# Antibody variants against a phosphoserine phosphatase

Target, phosphoserine phosphatase from unclassified Alphaproteobacteria: MVADMDSTIIENECIDELADAIGVGDVVADITERAMRGELEFDAALRERVNLLTGMSEGDLQQVFDDRIRLTNGAREFVQTLSANGVTCVLVSGGFTFFTSRVAEAVGFKANHANILEIVDGTLTGKVVEPILGADAKVQTMRKYMADLGIEADEVVAIGDGANDIPMLKAAGTGIAFCPKPIAAAAADHVIEKRDLREALYILGYSDADIVS

Starting antibody, with heavy (HC) and light (LC) chains each numbered sequentially: VH: DVQLQESGPSLVKPSQTLSLTCSVTGDSVSNDAWSWIRKFPGNRLEYMGFVSRYISPNYNPSLKSRISITRDTSKNQYYLDLNSVTTEDTATYYCANLNLGYWGQGTLVTVSA VL: DIVLTQSPATLSVTPGNSVSLSCRASQSVVILLHWYQQKSHESPRLLIKYASKLESGIPSRFSGSGSGTDFTLSINSVETEDFGMYFCQQYFGLKVTFGGGTKLEIK

Predicted starting complex, target first:
């Protein structure tokens, strides 16, 4: 099982939460809009947005995580039930390992993959550690685990919410769109409208009695 | 409407601590960043620092050894303490929310023997 | 620290003419630059946010442009009420600094 973090396993978009905490949310939103209009490439947009976070300390990042980041309802149950049934659960994100590592530990993912914020002397430099994980990184990570585990696409579940998840959702044998944007909903095998990840377990054939609490 | 009002002494002796209060109405000091800025004779503005909910207090490095900015959410106030003042600290002091563009009216503080 | 250099220090203008005020940053501040007006005995008034975003209630004769290190505040057809001090302010890296100001005065 491969899952997107932002707006799927957690209720939040981490870069937006960081930007809002330091009063640059409007500027970050403008960069995102320019990228959606095709005026910026994915990597360039990521670099510009991370540059605006320059000067935040590790303690500031931790405080934003503790105060603002919320697990989606049923996230622990979803991942732990699959893990108890022998499913390898991997967290993938276009966001940052500072957050994905903490979310993965809290929920019970086996591994996490994301971009790395450069930190020097406990402070963000405003740079991403190269190379940047690009738009296709989620599907590439999924295929790597398929090869390592010796499984085919029909043994893979992917879950996400947005346009950047579409390649992953289509490549998996079972693609689940979680409270998705319309374009991601159209691309998925299943759509969940309720913000509860236990709904994904019901789609996969688990009952309430099977759910690990 | 957000309103900010500075209060405190208008005269402080050298080597003493300058202490000012900003009273906020129309918004909570537990939200956003709340700053102190001063204007010297000759119209030079200097950022002093801010206090915020989500990040550590941020201070101008030139003042870092002498400044403390704190808040009391129950009174909806935040405070400036500037230690070991000299005549060079004579200025008009403003409290402000720089993100929203709200400023107090300012209070002139004279440091003189 | 990021130094903001405003030029000219003083600008004399006849009402009705247009002017441009410069603010140069010692390193890129992206668009995290704001413009303030301060008249005698008044608090600073925010005019322009994020280099070019005109604040509500500010006359349309004010405009801002620039990004990175070079920024300009423009006033088309200066009115007598526009005379006073103008400051730029930046917020990059959680380090707030102000420019030295430009005095706009009647010629």
């Amino acid at each position: 099982m491969v899952a997107d973090m932002d707006s799927t396993i957690i209720e939040n978009e981490c870069i937006d939460e960081l930007a809002d905490a330091i009063g640059v949310g409007d500027v970050v939103a403008d960069i995102t809009e320019r990228a959606m209009r095709g005026e910026l490439e994915f990597d360039a947009a990521l670099r510009e947005r991370v540059n605006l976070l320059t000067g935040m300390s590790e303690g500031d990042l931790q405080q934003v995580f503790d105060d603002r980041i919320r697990l989606t309802n049923g996230a622990r149950e979803f991942v732990q039930t699959l893990s108890a049934n022998g499913v390898t659960c991997v967290l993938v994100s276009g966001g940052f390992t500072f957050f994905t590592s903490r979310v993965a530990e809290a929920v019970g993912f086996k591994a996490n993959h994301a971009n790395i914020l450069e930190i020097v002397d406990g402070t963000l430099t405003g740079k991403v550690v190269e190379p940047i994980l690009g738009a296709d990184a989620k599907v590439q990570t999924m295929r790597k685990y398929m090869a390592d585990l010796g499984i085919e696409a029909d043994e893979v579940v992917a879950i996400g919410d947005g346009a950047n998840d579409i390649p992953m959702l289509k490549a998996a044998g079972t693609g689940i769109a979680f409270c998705p944007k319309p374009i991601a909903a159209a691309a998925a095998d299943h759509v969940i409208e309720k913000r509860d990840l236990r709904e994904a377990l019901y789609i996969l054939g688990y009952s309430d009695a099977d759910i690990v609490s | 409407d957000v309103q900010l009002q500075e209060s405190g002494p208008s005269l402080v002796k050298p080597s003493q601590t300058l202490s000012l209060t900003c009273s906020v109405t129309g918004d909570s000091v537990s939200n956003d960043a709340w700053s102190w800025i001063r204007k010297f004779p000759g119209n030079r503005l200097e950022y002093m620092g801010f206090v915020s909910r989500y990040i550590s207090p941020n201070y101008n490095p030139s003042l870092k050894s002498r400044i403390s900015i704190t808040r009391d959410t129950s009174k909806n106030q935040y405070y400036l303490d500037l230690n070991s003042v000299t005549t060079e600290d004579t200025a008009t002091y403003y409290c402000a929310n720089l993100n929203l563009g709200y400023w107090g009216q300012g209070t002139l503080v004279t440091v003189s023997a | 620290d990021i130094v903001l250099t405003q030029s000219p220090a003083t600008l004399s203008v006849t009402p009705g003419n247009s002017v441009s005020l410069s603010c140069r940053a010692s390193q890129s501040v992206v668009i995290l630059l704001h413009w303030y007006q301060q008249k005698s005995h008044e608090s600073p008034r925010l005019l322009i946010k994020y280099a070019s975003k005109l604040e509500s209630g500010i006359p349309s004769r004010f405009s801002g442009s620039g990004s990175g290190t070079d920024f300009t505040l423009s006033i088309n057809s200066v009115e007598t009420e526009d005379f006073g001090m103008y400051f730029c302010q930046q917020y990059f890296g959680l380090k707030v600094t102000f420019g030295g100001g430009t005095k706009l005065e009647i010629k």

All structures and outcomes here are computed predictions, not measurements of binding.

## 1. HC Y54W and LC I31W

Q: What happens with tryptophan in both CDR-H2 and CDR-L1?

A: The pair is predicted to be strongly deleterious. In the starting design, HC Tyr54 rests against target Ala21, Asp67 and Arg68, and LC Ile31 against target Val27. The variant has no reliable placement on the target. Either bulky indole might crowd its site.

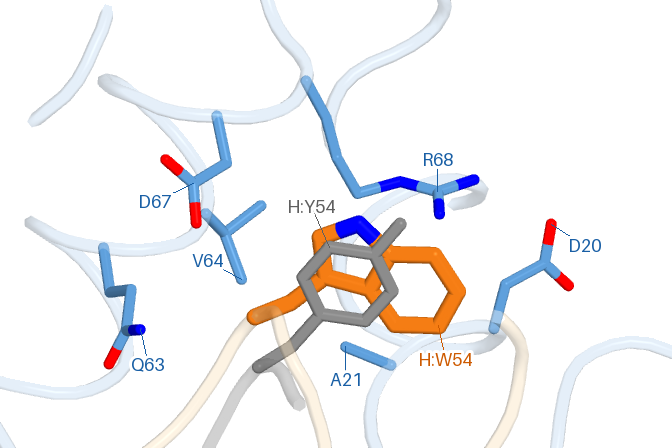
HC Y54W near target Ala21, Asp67 and Arg68, with the old side chain gray, the new one orange and target residues blue. Each close-up shows one of several predicted models, with close polar atoms joined by dashes; only those that persist from model to model count as bonds in the text.

## 2. LC Y50F and G93F

Q: How does phenylalanine fare in CDR-L2 and CDR-L3 together?

A: The predicted effect is strongly negative. LC Tyr50 lies against target Asp26 and Val27, while LC Gly93 grazes target Thr54 and Gly55. No dependable complex emerges. Replacing glycine adds bulk and restricts the backbone, which may matter more than losing a hydroxyl.

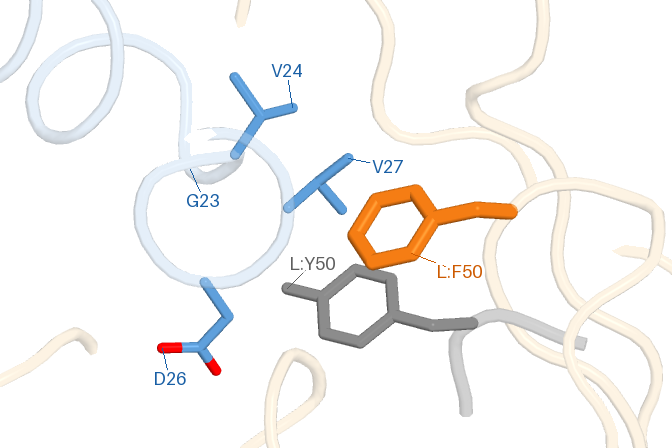
LC Y50F beside target Gly23, Val24, Asp26 and Val27.

## 3. LC V30P and F92M

Q: What follows from proline in CDR-L1 and methionine in CDR-L3?

A: The modelled interaction gets much weaker. In the baseline, LC Val30 meets target Leu52, and LC Phe92 covers target Asn51 and Thr54. The variant's position is uncertain. Proline may distort its loop, or methionine may poorly replace a flat ring.

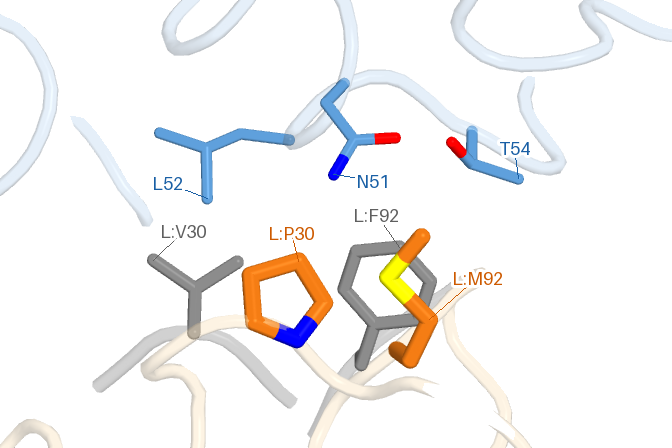
LC V30P and F92M near target Asn51, Leu52 and Thr54.

## 4. LC V30L and L32M

Q: What do two longer hydrophobic side chains do in CDR-L1?

A: They are computed to be unfavorable. LC Leu30 keeps target Leu52 and adds Asn51, while LC Met32 keeps target Val24 and Leu52 and adds Val27. These extra contacts do not explain the decline.

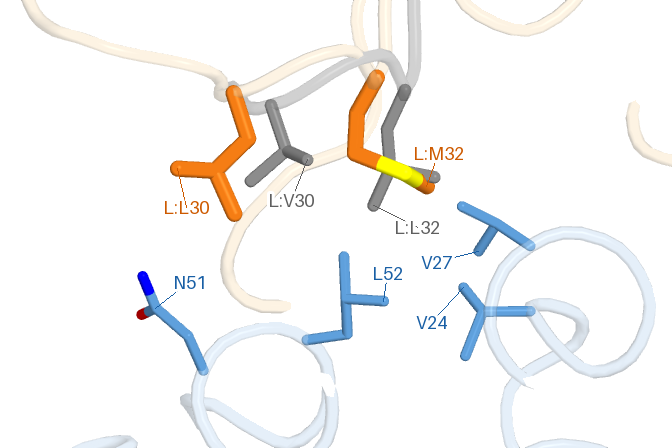
LC V30L and L32M beside target Val24, Val27, Asn51 and Leu52.

## 5. HC Y54D and LC Y91G

Q: What if tyrosines in CDR-H2 and CDR-L3 give way to smaller residues?

A: The result is computed to be highly unfavorable, with no trustworthy pose. Aspartate removes the HC ring lying against target Ala21, Asp67 and Arg68, and might repel Asp67. LC Tyr91 only brushes target Ile22, but glycine could loosen its loop.

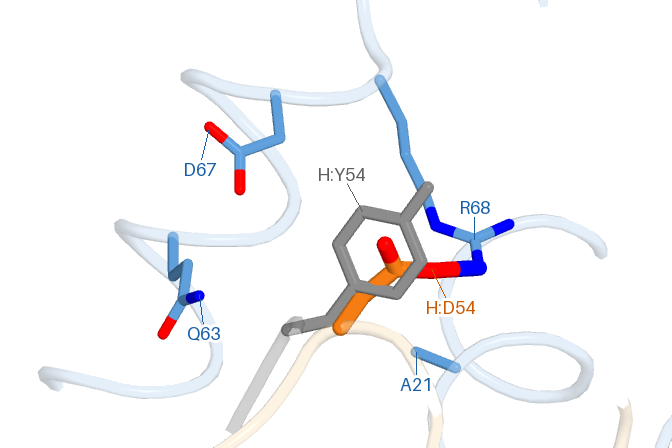
HC Y54D near target Ala21, Gln63, Asp67 and Arg68.

## 6. HC A33F and N99Q

Q: How does enlarging residues in CDR-H1 and CDR-H3 affect the interface?

A: The predicted effect is positive, and this variant becomes the baseline. HC Ala33 has no consistent target contact, whereas Phe33 reaches target Ala21, Ile22 and Gly23. HC Gln99, like the asparagine, only skims target Gly23. The ring plausibly fills empty space, though neither replacement is tested alone.

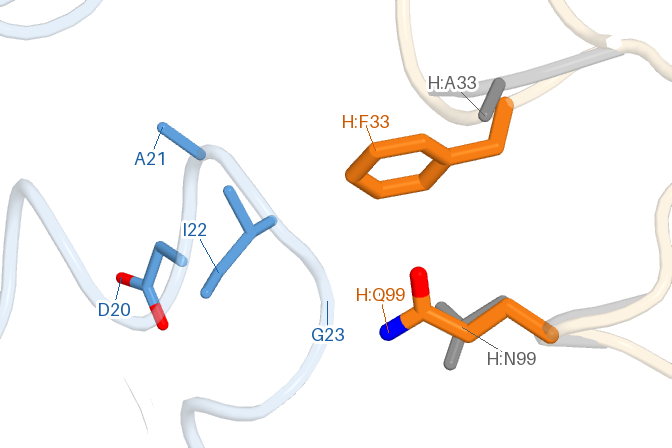
HC A33F and N99Q near target Asp20, Ala21, Ile22 and Gly23.

## 7. HC Y54R and LC Y50F

Q: What comes of arginine in CDR-H2 with phenylalanine in CDR-L2?

A: The modelled interaction gets stronger, so both replacements are carried forward. In the preceding baseline, HC Tyr54 contacts target Ala21, Asp67 and Arg68, hydrogen-bonding to the last. Arg54 instead lies against target Ala21 and Asp20, whose negative charge may suit it. LC Phe50 keeps target Val27 but loses the tyrosine's hydrogen bond to the target Gly23 backbone.

The gain comes despite the lost bonds and a new approach of HC Arg53 to like-charged target Arg68. Y50F also appears in variant 2, which suggests G93F is the problem there.

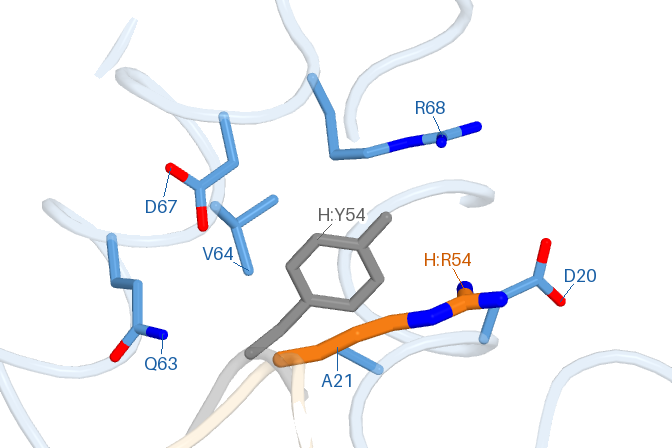
HC Y54R among target Asp20, Ala21, Gln63, Asp67 and Arg68.

## 8. HC R54S and LC I31V

Q: What is the effect of shorter side chains in CDR-H2 and CDR-L1?

A: It is predicted to be strongly deleterious. The antibody shifts. HC position 54 leaves target Asp20 and Ala21, with serine touching target Leu40 and hydrogen-bonding to Arg34 and Glu48. LC position 31 leaves target Val27 and just brushes Gly55 and Asp60. HC Phe33 loses target Gly23, and HC Arg53 its backbone hydrogen bond to target Gln63. The shorter residues may no longer anchor the original placement.

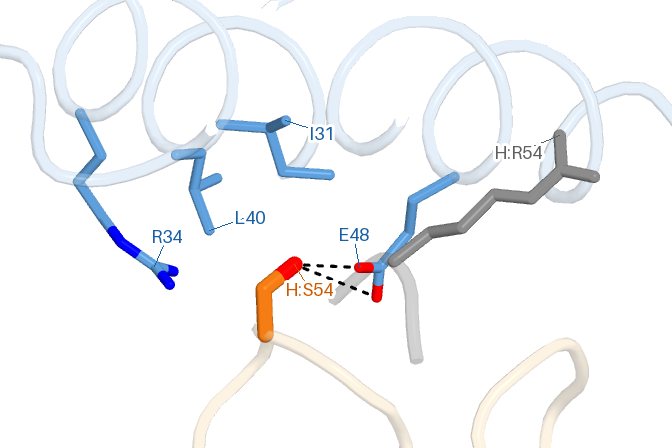
HC R54S near target Ile31, Arg34, Leu40 and Glu48, with the old binder overlaid on the new pose.

## 9. LC F92M and G93E

Q: How does CDR-L3 respond to methionine followed by glutamate?

A: The modelled interaction becomes far weaker. The loop leaves target Asn51, Thr54 and Gly55 for a different site, where LC Met92 touches target Ala171 and the LC Glu93 backbone hydrogen-bonds to target Arg143. Losing either the ring or the glycine could undo the original fit.

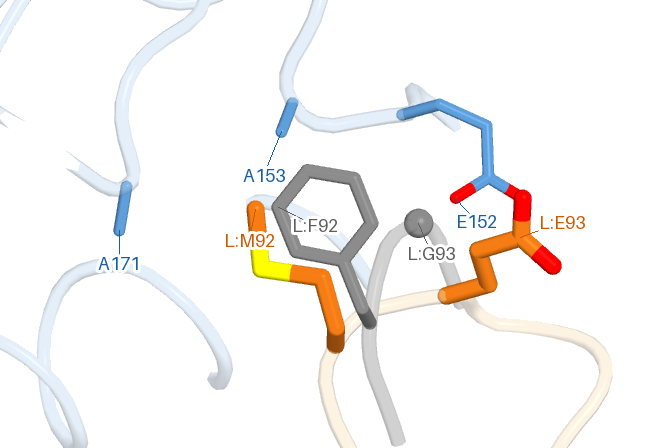
LC F92M and G93E near target Glu152, Ala153 and Ala171, with the old binder overlaid on the new pose.

## 10. HC R54Q and LC F50G

Q: What happens when CDR-H2 loses a charge and CDR-L2 a ring?

A: The predicted effect is large and negative. HC Gln54 gives up packing against target Asp20 and Ala21, only skimming target Ala21, Gln63, Asp67 and Arg68. LC Gly50 loses target Val27. The antibody slips, separating HC Ile55 from target Ile22 and breaking hydrogen bonds from the HC Ser56 backbone to target Asp60 and from LC Tyr91 to the target Ile22 backbone. Both replacements probably remove support.

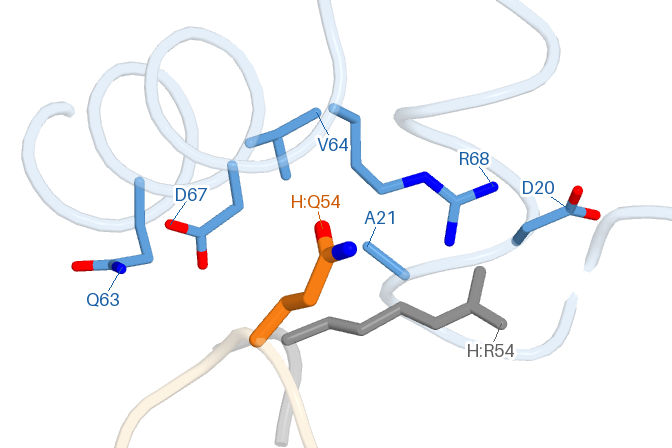
HC R54Q near target Asp20, Ala21, Gln63, Asp67 and Arg68.

## 11. LC V30M and E55M

Q: What does methionine do in both CDR-L1 and CDR-L2?

A: The pair is predicted to be beneficial and joins the baseline. Where LC Val30 touches only target Leu52, Met30 extends across target Glu48, Asn51 and Leu52. A flexible, unbranched chain may follow this helix well. LC position 55 has no lasting contact before or after, but removing its charge could help against this acidic target.

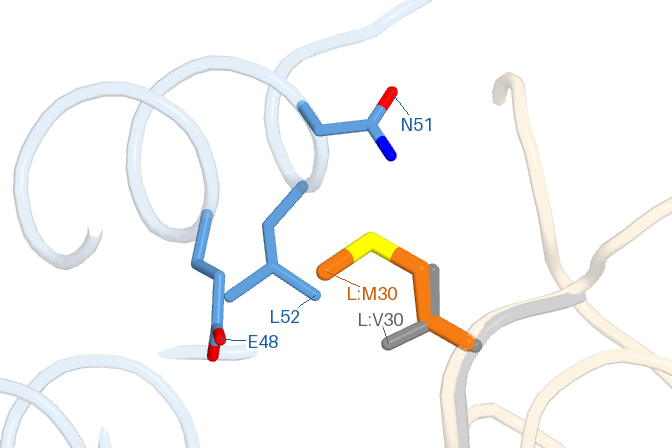
LC V30M beside target Glu48, Asn51 and Leu52.

## 12. HC F33L and LC L32I

Q: How do leucine in CDR-H1 and isoleucine in CDR-L1 compare with the baseline?

A: They are computed to be much less favorable. HC Leu33 keeps target Ile22 but loses Gly23, and LC Ile32 keeps target Leu52 but loses Val24. LC Tyr91 moves its hydrogen bond from the backbone of target Ile22 to that of Gly23 and now touches Val24. HC Arg54 loses target Asp20, and HC Ile55 loses target Ile22. Shape seems to matter here as well as hydrophobicity.

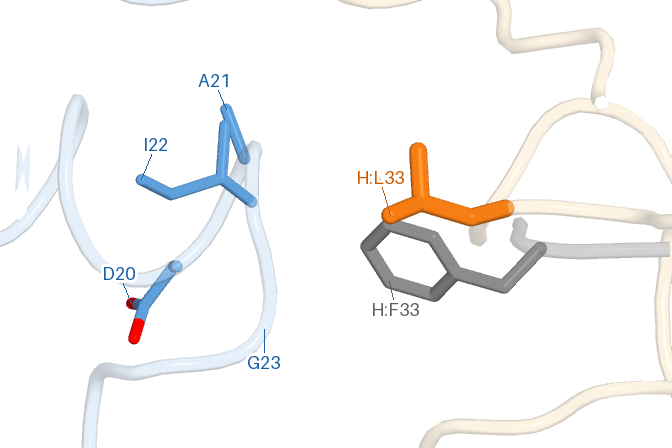
HC F33L beside target Asp20, Ala21, Ile22 and Gly23.

## 13. LC F92Y and G93L

Q: What results from adding a hydroxyl and a branched side chain to CDR-L3?

A: The modelled interaction weakens sharply, leaving no credible pose. LC Tyr92 retains the ring that meets target Asn51 and Thr54 in the baseline, so suspicion falls more on LC Leu93, which may lack room beside target Thr54 and Gly55. The hydroxyl cannot be ruled out.

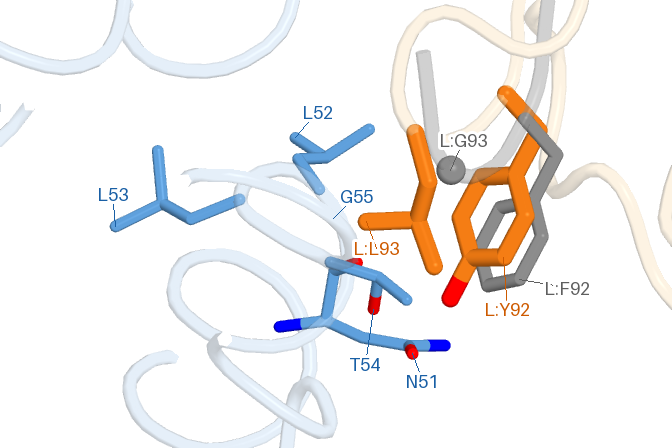
LC F92Y and G93L near target Asn51, Leu52, Thr54 and Gly55, with the variant overlaid on the baseline pose.

## 14. LC M30R and L32V

Q: How does CDR-L1 fare with arginine and valine?

A: The combination is predicted to be strongly deleterious. LC Arg30 keeps target Leu52 and hydrogen-bonds to Asn51, but loses methionine's contact with Glu48. LC Val32 loses target Val24 and scarcely reaches Leu52. LC Tyr91 again switches its hydrogen bond from target Ile22 to Gly23, and HC Phe33 gains target Ala21. The new contacts apparently cannot offset the lost hydrophobic packing.

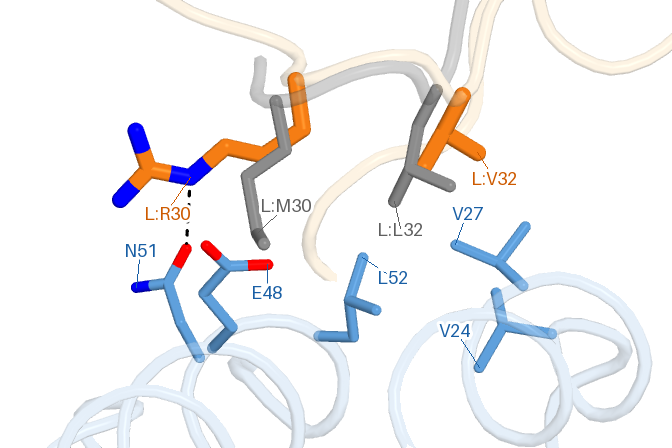
LC M30R and L32V near target Val24, Val27, Glu48, Asn51 and Leu52.

## What the predictions favor

Variant 11 is the best overall, with a confidently modelled interface and a predicted interaction much stronger than at the start. It carries HC A33F, Y54R and N99Q, and LC V30M, Y50F and E55M.

Final sequence: VH: DVQLQESGPSLVKPSQTLSLTCSVTGDSVSNDFWSWIRKFPGNRLEYMGFVSRRISPNYNPSLKSRISITRDTSKNQYYLDLNSVTTEDTATYYCANLQLGYWGQGTLVTVSA VL: DIVLTQSPATLSVTPGNSVSLSCRASQSVMILLHWYQQKSHESPRLLIKFASKLMSGIPSRFSGSGSGTDFTLSINSVETEDFGMYFCQQYFGLKVTFGGGTKLEIK

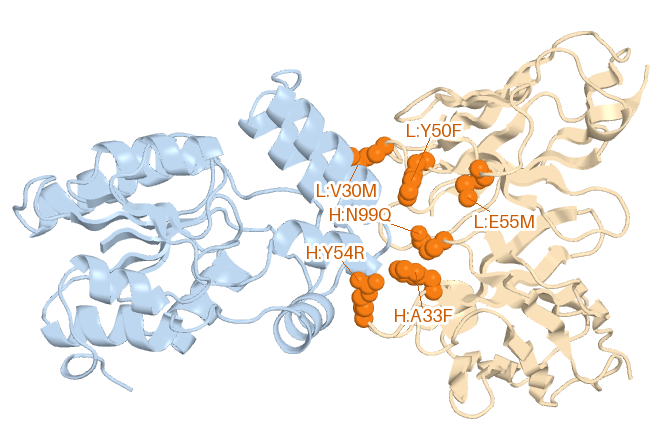
The final complex, with the target pale blue, the binder pale orange and side chains that differ from the start as orange spheres.

The predictions favor close hydrophobic coverage of target Ile22, Val24, Val27 and Leu52. HC Phe33, HC Ile55 and LC Leu94 meet target Ile22. LC Leu32 bridges target Val24 and Leu52, LC Ile31 and Phe50 cover target Val27, and flexible LC Met30 and aromatic LC Phe92 flank target Asn51.

Polar contacts complete the site. Long, positive HC Arg54 lies by target Asp20, and LC Lys53 forms a salt bridge with target Asp26. The HC backbone at positions 53, 54 and 56 hydrogen-bonds to target Gln63 and Asp60, and LC Tyr91 bonds to the target Ile22 backbone.

The predictions argue against replacing LC Leu32, Phe92 or Gly93, removing the rings at HC 33 or LC 50, and putting short residues or tryptophan at HC 54. Because every variant pairs two replacements, each preference remains an inference.